A minibinder against a fungal acyl carrier protein

The surface this binder covers, on an acyl carrier protein from Agaricomycetes, is a helix and its neighbouring loops, with a strip of exposed hydrophobic side chains ringed by aspartates and glutamates. The binder, 67 residues long, lay across it with two helices. All structures and binding effects here were computed rather than measured, and may be mistaken.

Target sequence: MSLFRFAARTSALSRAAWSVRSVPRAFVPRAGYASSSGLSKDSIQTRIFDVLKGYEKIDPTKVLTPTASFAKDLGLDSLDAVEVVMAVEEEFSIEIPDAEADAIQSVDQAVDYIAKTPEAH

Starting binder: SKRELRMALRKQVLAPLKPIRDLWLAEIEKLKGNPGAQEALKAEMEDHNYIQRKAANARIEAIVAAQ

Backbone model:
Amino acid sequence: MSLFRFAARTSALSRAAWSVRSVPRAFVPRAGYASSSGLSKDSIQTRIFDVLKGYEKIDPTKVLTPTASFAKDLGLDSLDAVEVVMAVEEEFSIEIPDAEADAIQSVDQAVDYIAKTPEAH
Amino acid sequence: SKRELRMALRKQVLAPLKPIRDLWLAEIEKLKGNPGAQEALKAEMEDHNYIQRKAANARIEAIVAAQ
């Protein structure tokens, strides 16, 4: 049986708290909502988009979304995904352990990882 | 540095895997009209790539640890 590793395991169904609080909102947490790396998530996302637009299988004029899946939305296979994650490691001057790199399957997951990584710059 | 060495080795390991993956993609394309066979062959391609990549990463880590 082949091992296919595109699935994320976050199958949590919706939580319809009473939504009594205004949880969803357009952006702008305070500046104090900084990542542990000191980089804003917006800057991280922009730099990751630039990495993706430089990748040979991705049309540089393509409009990327913050939640774009490498496999499903960008058509990348597992070797492409590894190269993208390596380019991200180079862009932010970090090393991502192999197990963590395998778990990064979308732009927002990459952004979240970089945001929590103190040595990223 | 060790980070730069690891990255260079990872690139060297990936470079020969891409032409092989491209051969798999060409065979998958010949199966147009049979999406079940295409999906099965793609799964085999991905399994091969996974096995090769993990074995190479283990070798790279051994080389880097010896530094």

The first trial put glutamate in place of the binder's Lys11, and predicted affinity went down. On the first helix, Lys11 had formed a salt bridge with the target's Glu90, whereas glutamate only brushed the target's Met86. Turning an attraction into a likely repulsion probably explains the loss, and the starting binder remained the working design.

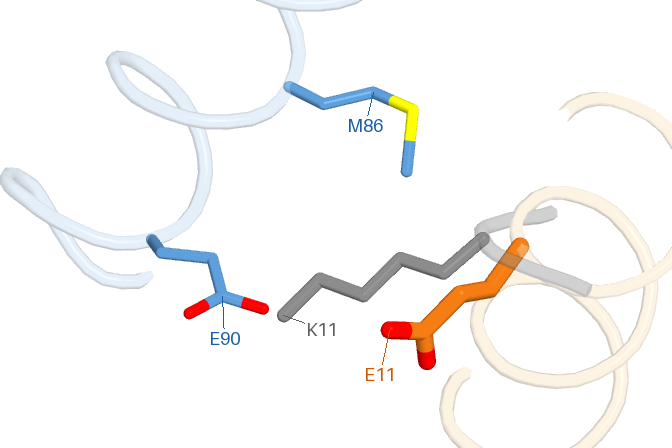
Glutamate in place of Lys11 near the target's Met86 and Glu90, with the old side chain gray, the new one orange and target residues blue. These views use one predicted model apiece and draw its polar contacts as dashes; a bond that most other predictions lack is treated as absent in the text.

Lysine in place of the binder's Arg10 seemed, in the model, favorable to binding. Like arginine, it rested against the target's Met86 and paired with Glu89, so the contacts do not explain the gain. Lys10 entered the working design.

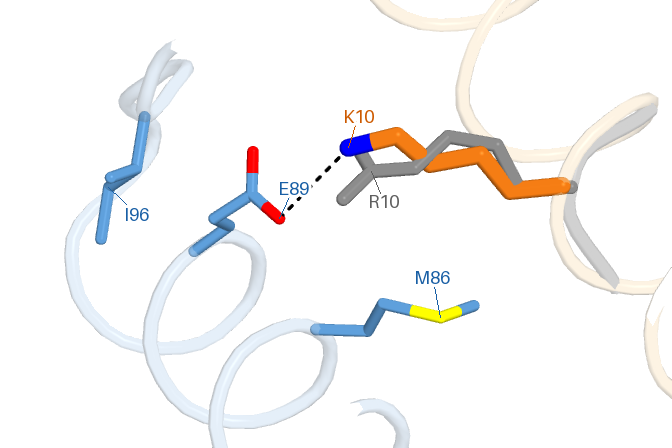
Lysine in place of Arg10, with the target's Met86, Glu89 and Ile96.

Leucine in place of Asn49, on the binder's second helix, was predicted to make it bind better. Both side chains lay against the target's Leu79, but a hydrocarbon presumably suits that greasy neighbour better than a polar amide does. Leu49 was carried forward.

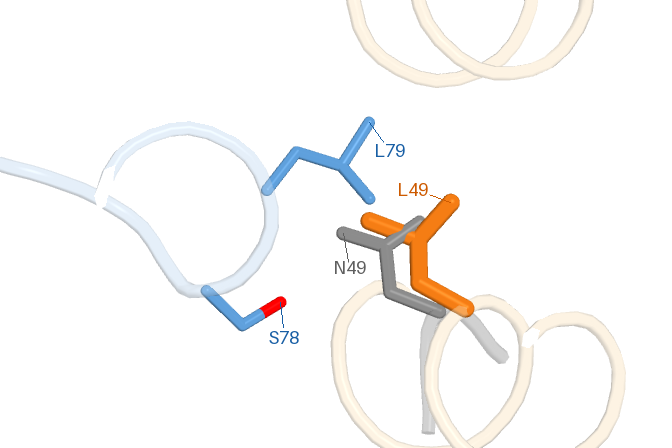
Leucine in place of Asn49, with the target's Ser78 and Leu79.

Introducing tyrosine in place of the binder's Asn57 left computed affinity essentially unchanged. A hydrogen bond to the target's Asp98 gave way to packing against the same residue, while the binder's Lys10 switched from Glu89 to Asp98 and its Lys54 let go of Asp98. The exchanges may have balanced, and the asparagine stayed.

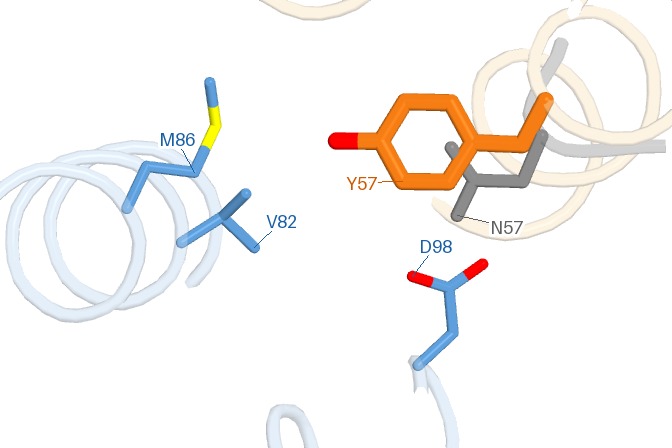
Tyrosine in place of Asn57, with the target's Val82, Met86 and Asp98.

The next trial combined glutamine in place of the binder's Met7 with arginine in place of Lys18, and on this prediction binding would be weaker. Methionine had nestled against the target's Met86, Glu89 and Glu90, which glutamine only grazed. Arginine kept the lysine's salt bridge to the target's Glu83 and also reached Glu56 and Leu79, but the binder's Leu49 and Arg53 came off Leu79. Lost packing is a plausible cause, though neither change was tested alone, and neither was kept.

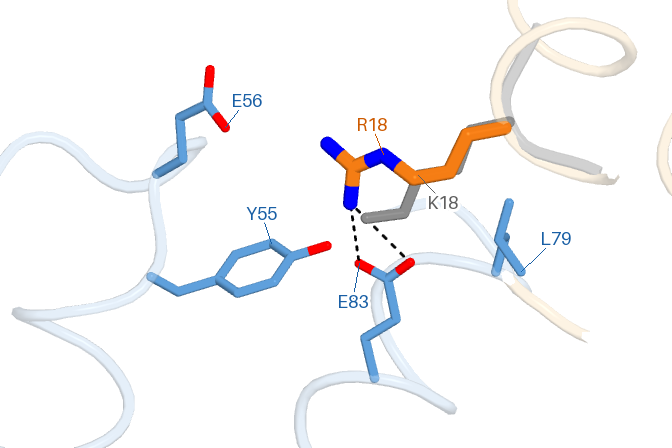
Arginine in place of Lys18, with the target's Tyr55, Glu56, Leu79 and Glu83.

With tryptophan in place of the binder's Arg53, the variant was expected to bind more weakly than the working design. Arginine had lain along the target's Leu79 and Val82 while pairing with Asp102. Tryptophan retained only the Val82 contact, suggesting that bulk could not replace a charged tip with that reach. Arg53 stayed.

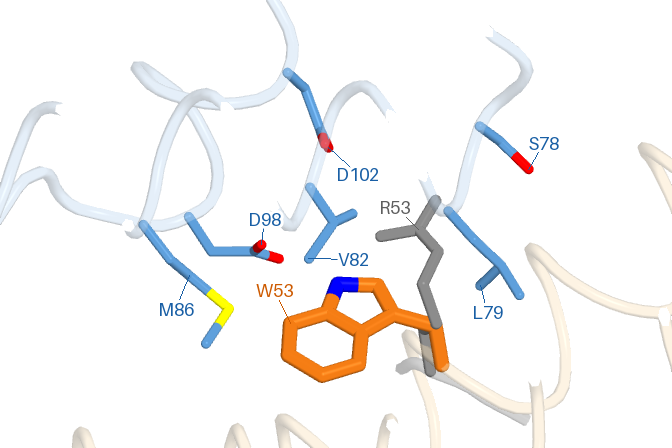
Tryptophan in place of Arg53, with target residues including Leu79, Val82 and Asp102.

For histidine in place of the binder's Tyr50, predicted affinity stayed about the same. Either ring made only glancing contact with the target's Asp102, so little seemed to be at stake, and tyrosine was retained.

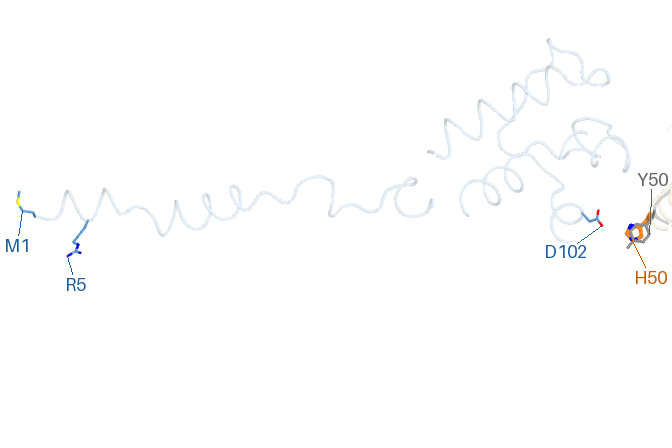
Histidine in place of Tyr50, with the target's Met1, Arg5 and Asp102.

Methionine in place of the binder's Glu39 appeared inconsequential for modelled binding. Neither side chain, on the second helix, made lasting contact with the target, and the change was not adopted.

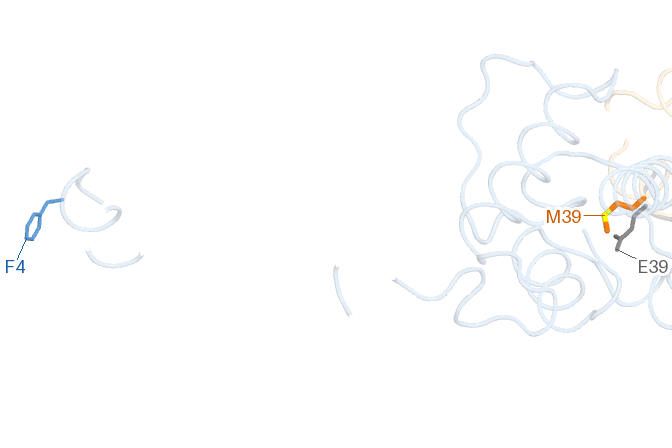
Methionine in place of Glu39, with the target's Phe4.

Asparagine in place of the binder's Glu39, together with serine in place of Lys54, was predicted to make it bind no differently. Position 39 again stayed clear of the target. Serine gave up the lysine's salt bridges to the target's Asp98 and Asp102, and the binder's Asn57 lost its hydrogen bond, though Lys10 moved from Glu89 to Asp98, perhaps compensating. The working design stood.

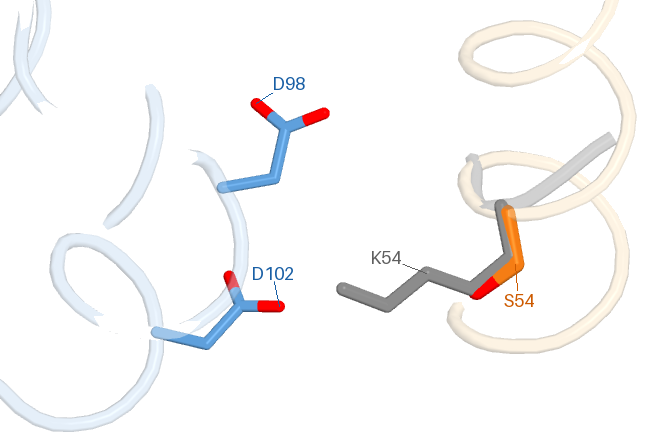
Serine in place of Lys54, with the target's Asp98 and Asp102.

Introducing valine in place of the binder's Arg6 and glutamate in place of Lys10 sharply decreased predicted affinity. The old residues had paired with the target's Glu95 and Glu89, respectively, and the variant could not be placed reliably on the target. Removing one positive charge and reversing another probably sat badly with this acidic patch, but the trial could not apportion the blame. Both changes were dropped.

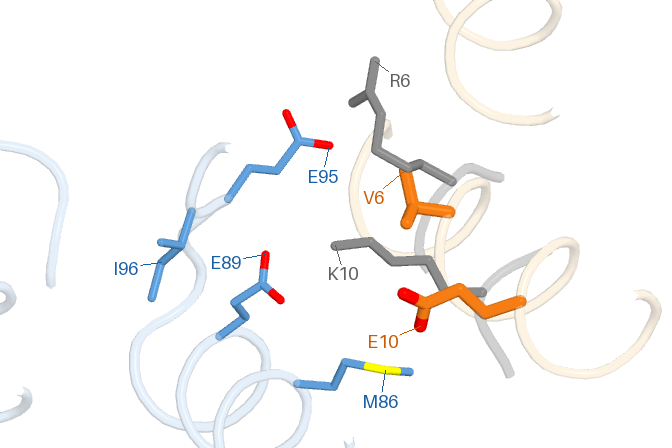
Valine in place of Arg6 and glutamate in place of Lys10, laid onto the earlier design's pose beside the target's Met86, Glu89, Glu95 and Ile96.

Methionine in place of the binder's Leu17 would, on this prediction, make binding no different. It leaned on the target's Leu79 just as leucine had, apparently one flexible hydrophobic side chain serving for another. Leucine stayed.

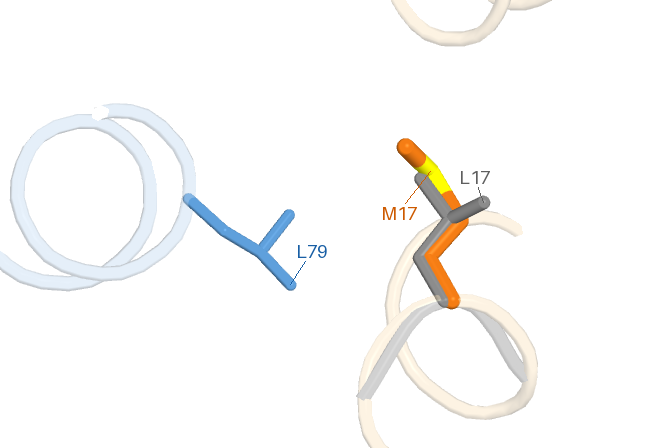
Methionine in place of Leu17 by the target's Leu79, with the old binder laid onto the new pose.

The variant with tyrosine in place of the binder's Lys42 and glycine in place of Ala56 was computed to bind more tightly than the working design. Neither original residue, both on the second helix, had steadily touched the target. Tyrosine just grazed the target's Asp77, and glycine, which ordinarily destabilizes a helix, stayed out of contact. These contacts hardly explain the gain, and neither change can be credited alone. Both were carried forward.

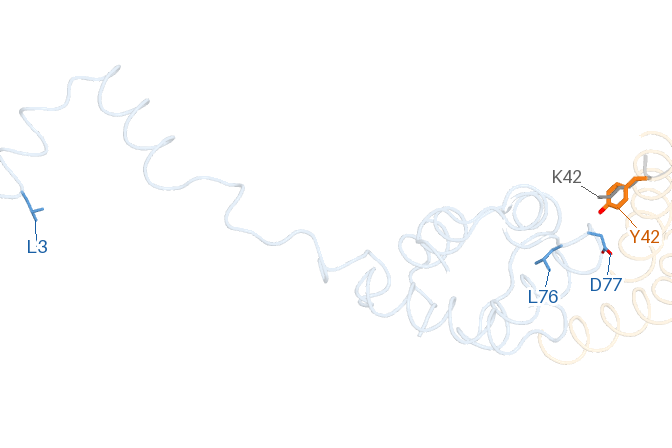
Tyrosine in place of Lys42, with the target's Leu3, Leu76 and Asp77.

With lysine in place of the binder's Arg53, predicted affinity fell. Lysine paired with the target's Asp102 and also Asp98, but lost arginine's packing on Leu79 and Val82, and the binder's Leu49 slipped off Leu79 too. Taken with the tryptophan result, this suggests that the position needs charge and packing together, and arginine was kept.

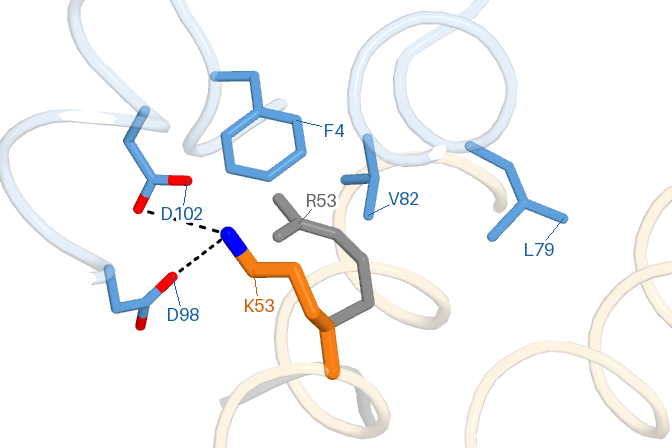
Lysine in place of Arg53, with target residues including Leu79, Val82, Asp98 and Asp102.

Histidine in place of the binder's Leu17 looked unfavorable to binding in the model. It scarcely reached the target's Leu79, which also lost contact with the binder's Arg53. Since methionine had been tolerated, the likely requirement is an aliphatic, nonpolar side chain, and Leu17 remained.

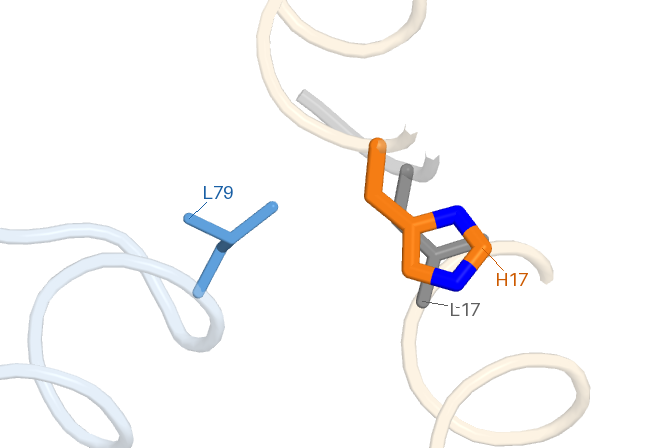
Histidine in place of Leu17, with the target's Leu79.

Tyrosine in place of the binder's Arg6 was predicted to make it bind far worse. The ring lay against the target's Glu95 but could not reproduce the salt bridge. Both variants lacking Arg6 thus fared very poorly, pointing to this charge pair as an anchor, and the change was rejected.

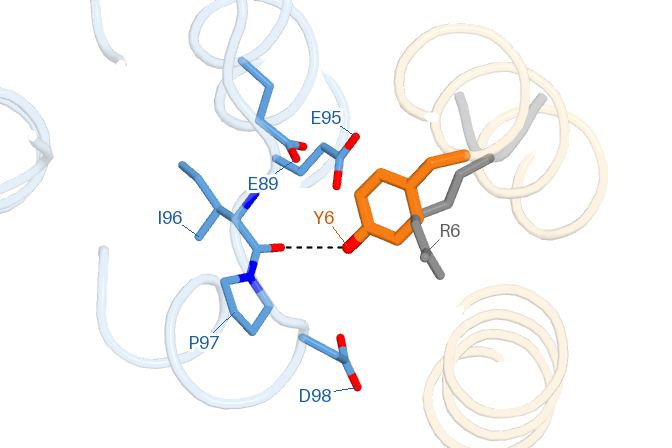
Tyrosine in place of Arg6, with target residues including Glu89, Glu95 and Asp98.

Introducing leucine in place of the binder's Lys18 left expected affinity about where it was. The salt bridge to the target's Glu83 was exchanged for packing on Leu79, and the binder's Leu14 shifted from Met86 to Leu79. Hydrophobic contact may have made up for the lost charge, and lysine was retained.

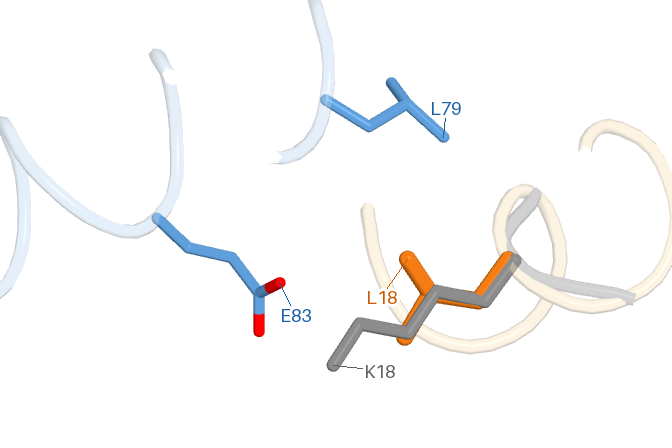
Leucine in place of Lys18, with the target's Leu79 and Glu83.

The best design overall therefore carried lysine in place of Arg10, leucine in place of Asn49, tyrosine in place of Lys42 and glycine in place of Ala56. It was predicted to bind far better than the starting binder, with a confidently modelled interface.

Final binder: SKRELRMALKKQVLAPLKPIRDLWLAEIEKLKGNPGAQEALYAEMEDHLYIQRKAGNARIEAIVAAQ

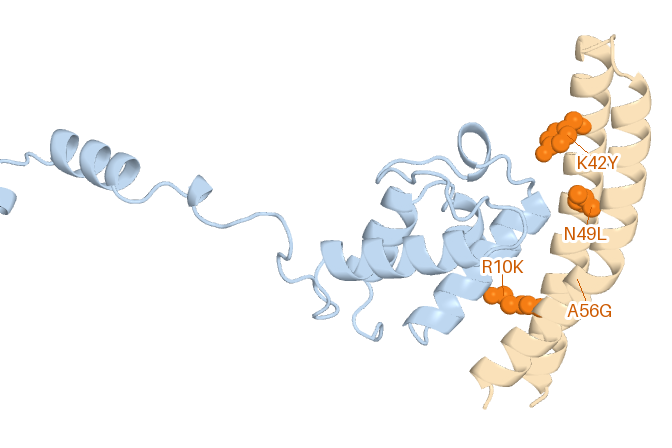
The whole final complex, with the target pale blue, the binder pale orange and side chains that differ from the start as orange spheres.

For this target, the predictions favor nonpolar cover over Leu79, Val82 and Met86, surrounded by positive charge. On the binder, that means leucine at 49 and leucine or methionine at 17 against the target's Leu79, with Met7 and Leu14 on its Met86, although those last two were never changed alone. Around that core they favor Arg6 facing the target's Glu95, Lys10 facing Glu89, Lys11 facing Glu90, and Arg53 spanning the hydrophobic strip and Asp102. The binder's Arg21, paired with Asp77 and Asp80, and Glu46, hydrogen bonded to Ser78, persisted untested, while Tyr42 and Gly56 were favored only as a pair. Binder positions 18, 39, 50, 54 and 57 looked more forgiving. The predictions argue against acidic side chains opposite the target's glutamates, polar ones at 17 or 49, and giving up the arginine at 6 or 53.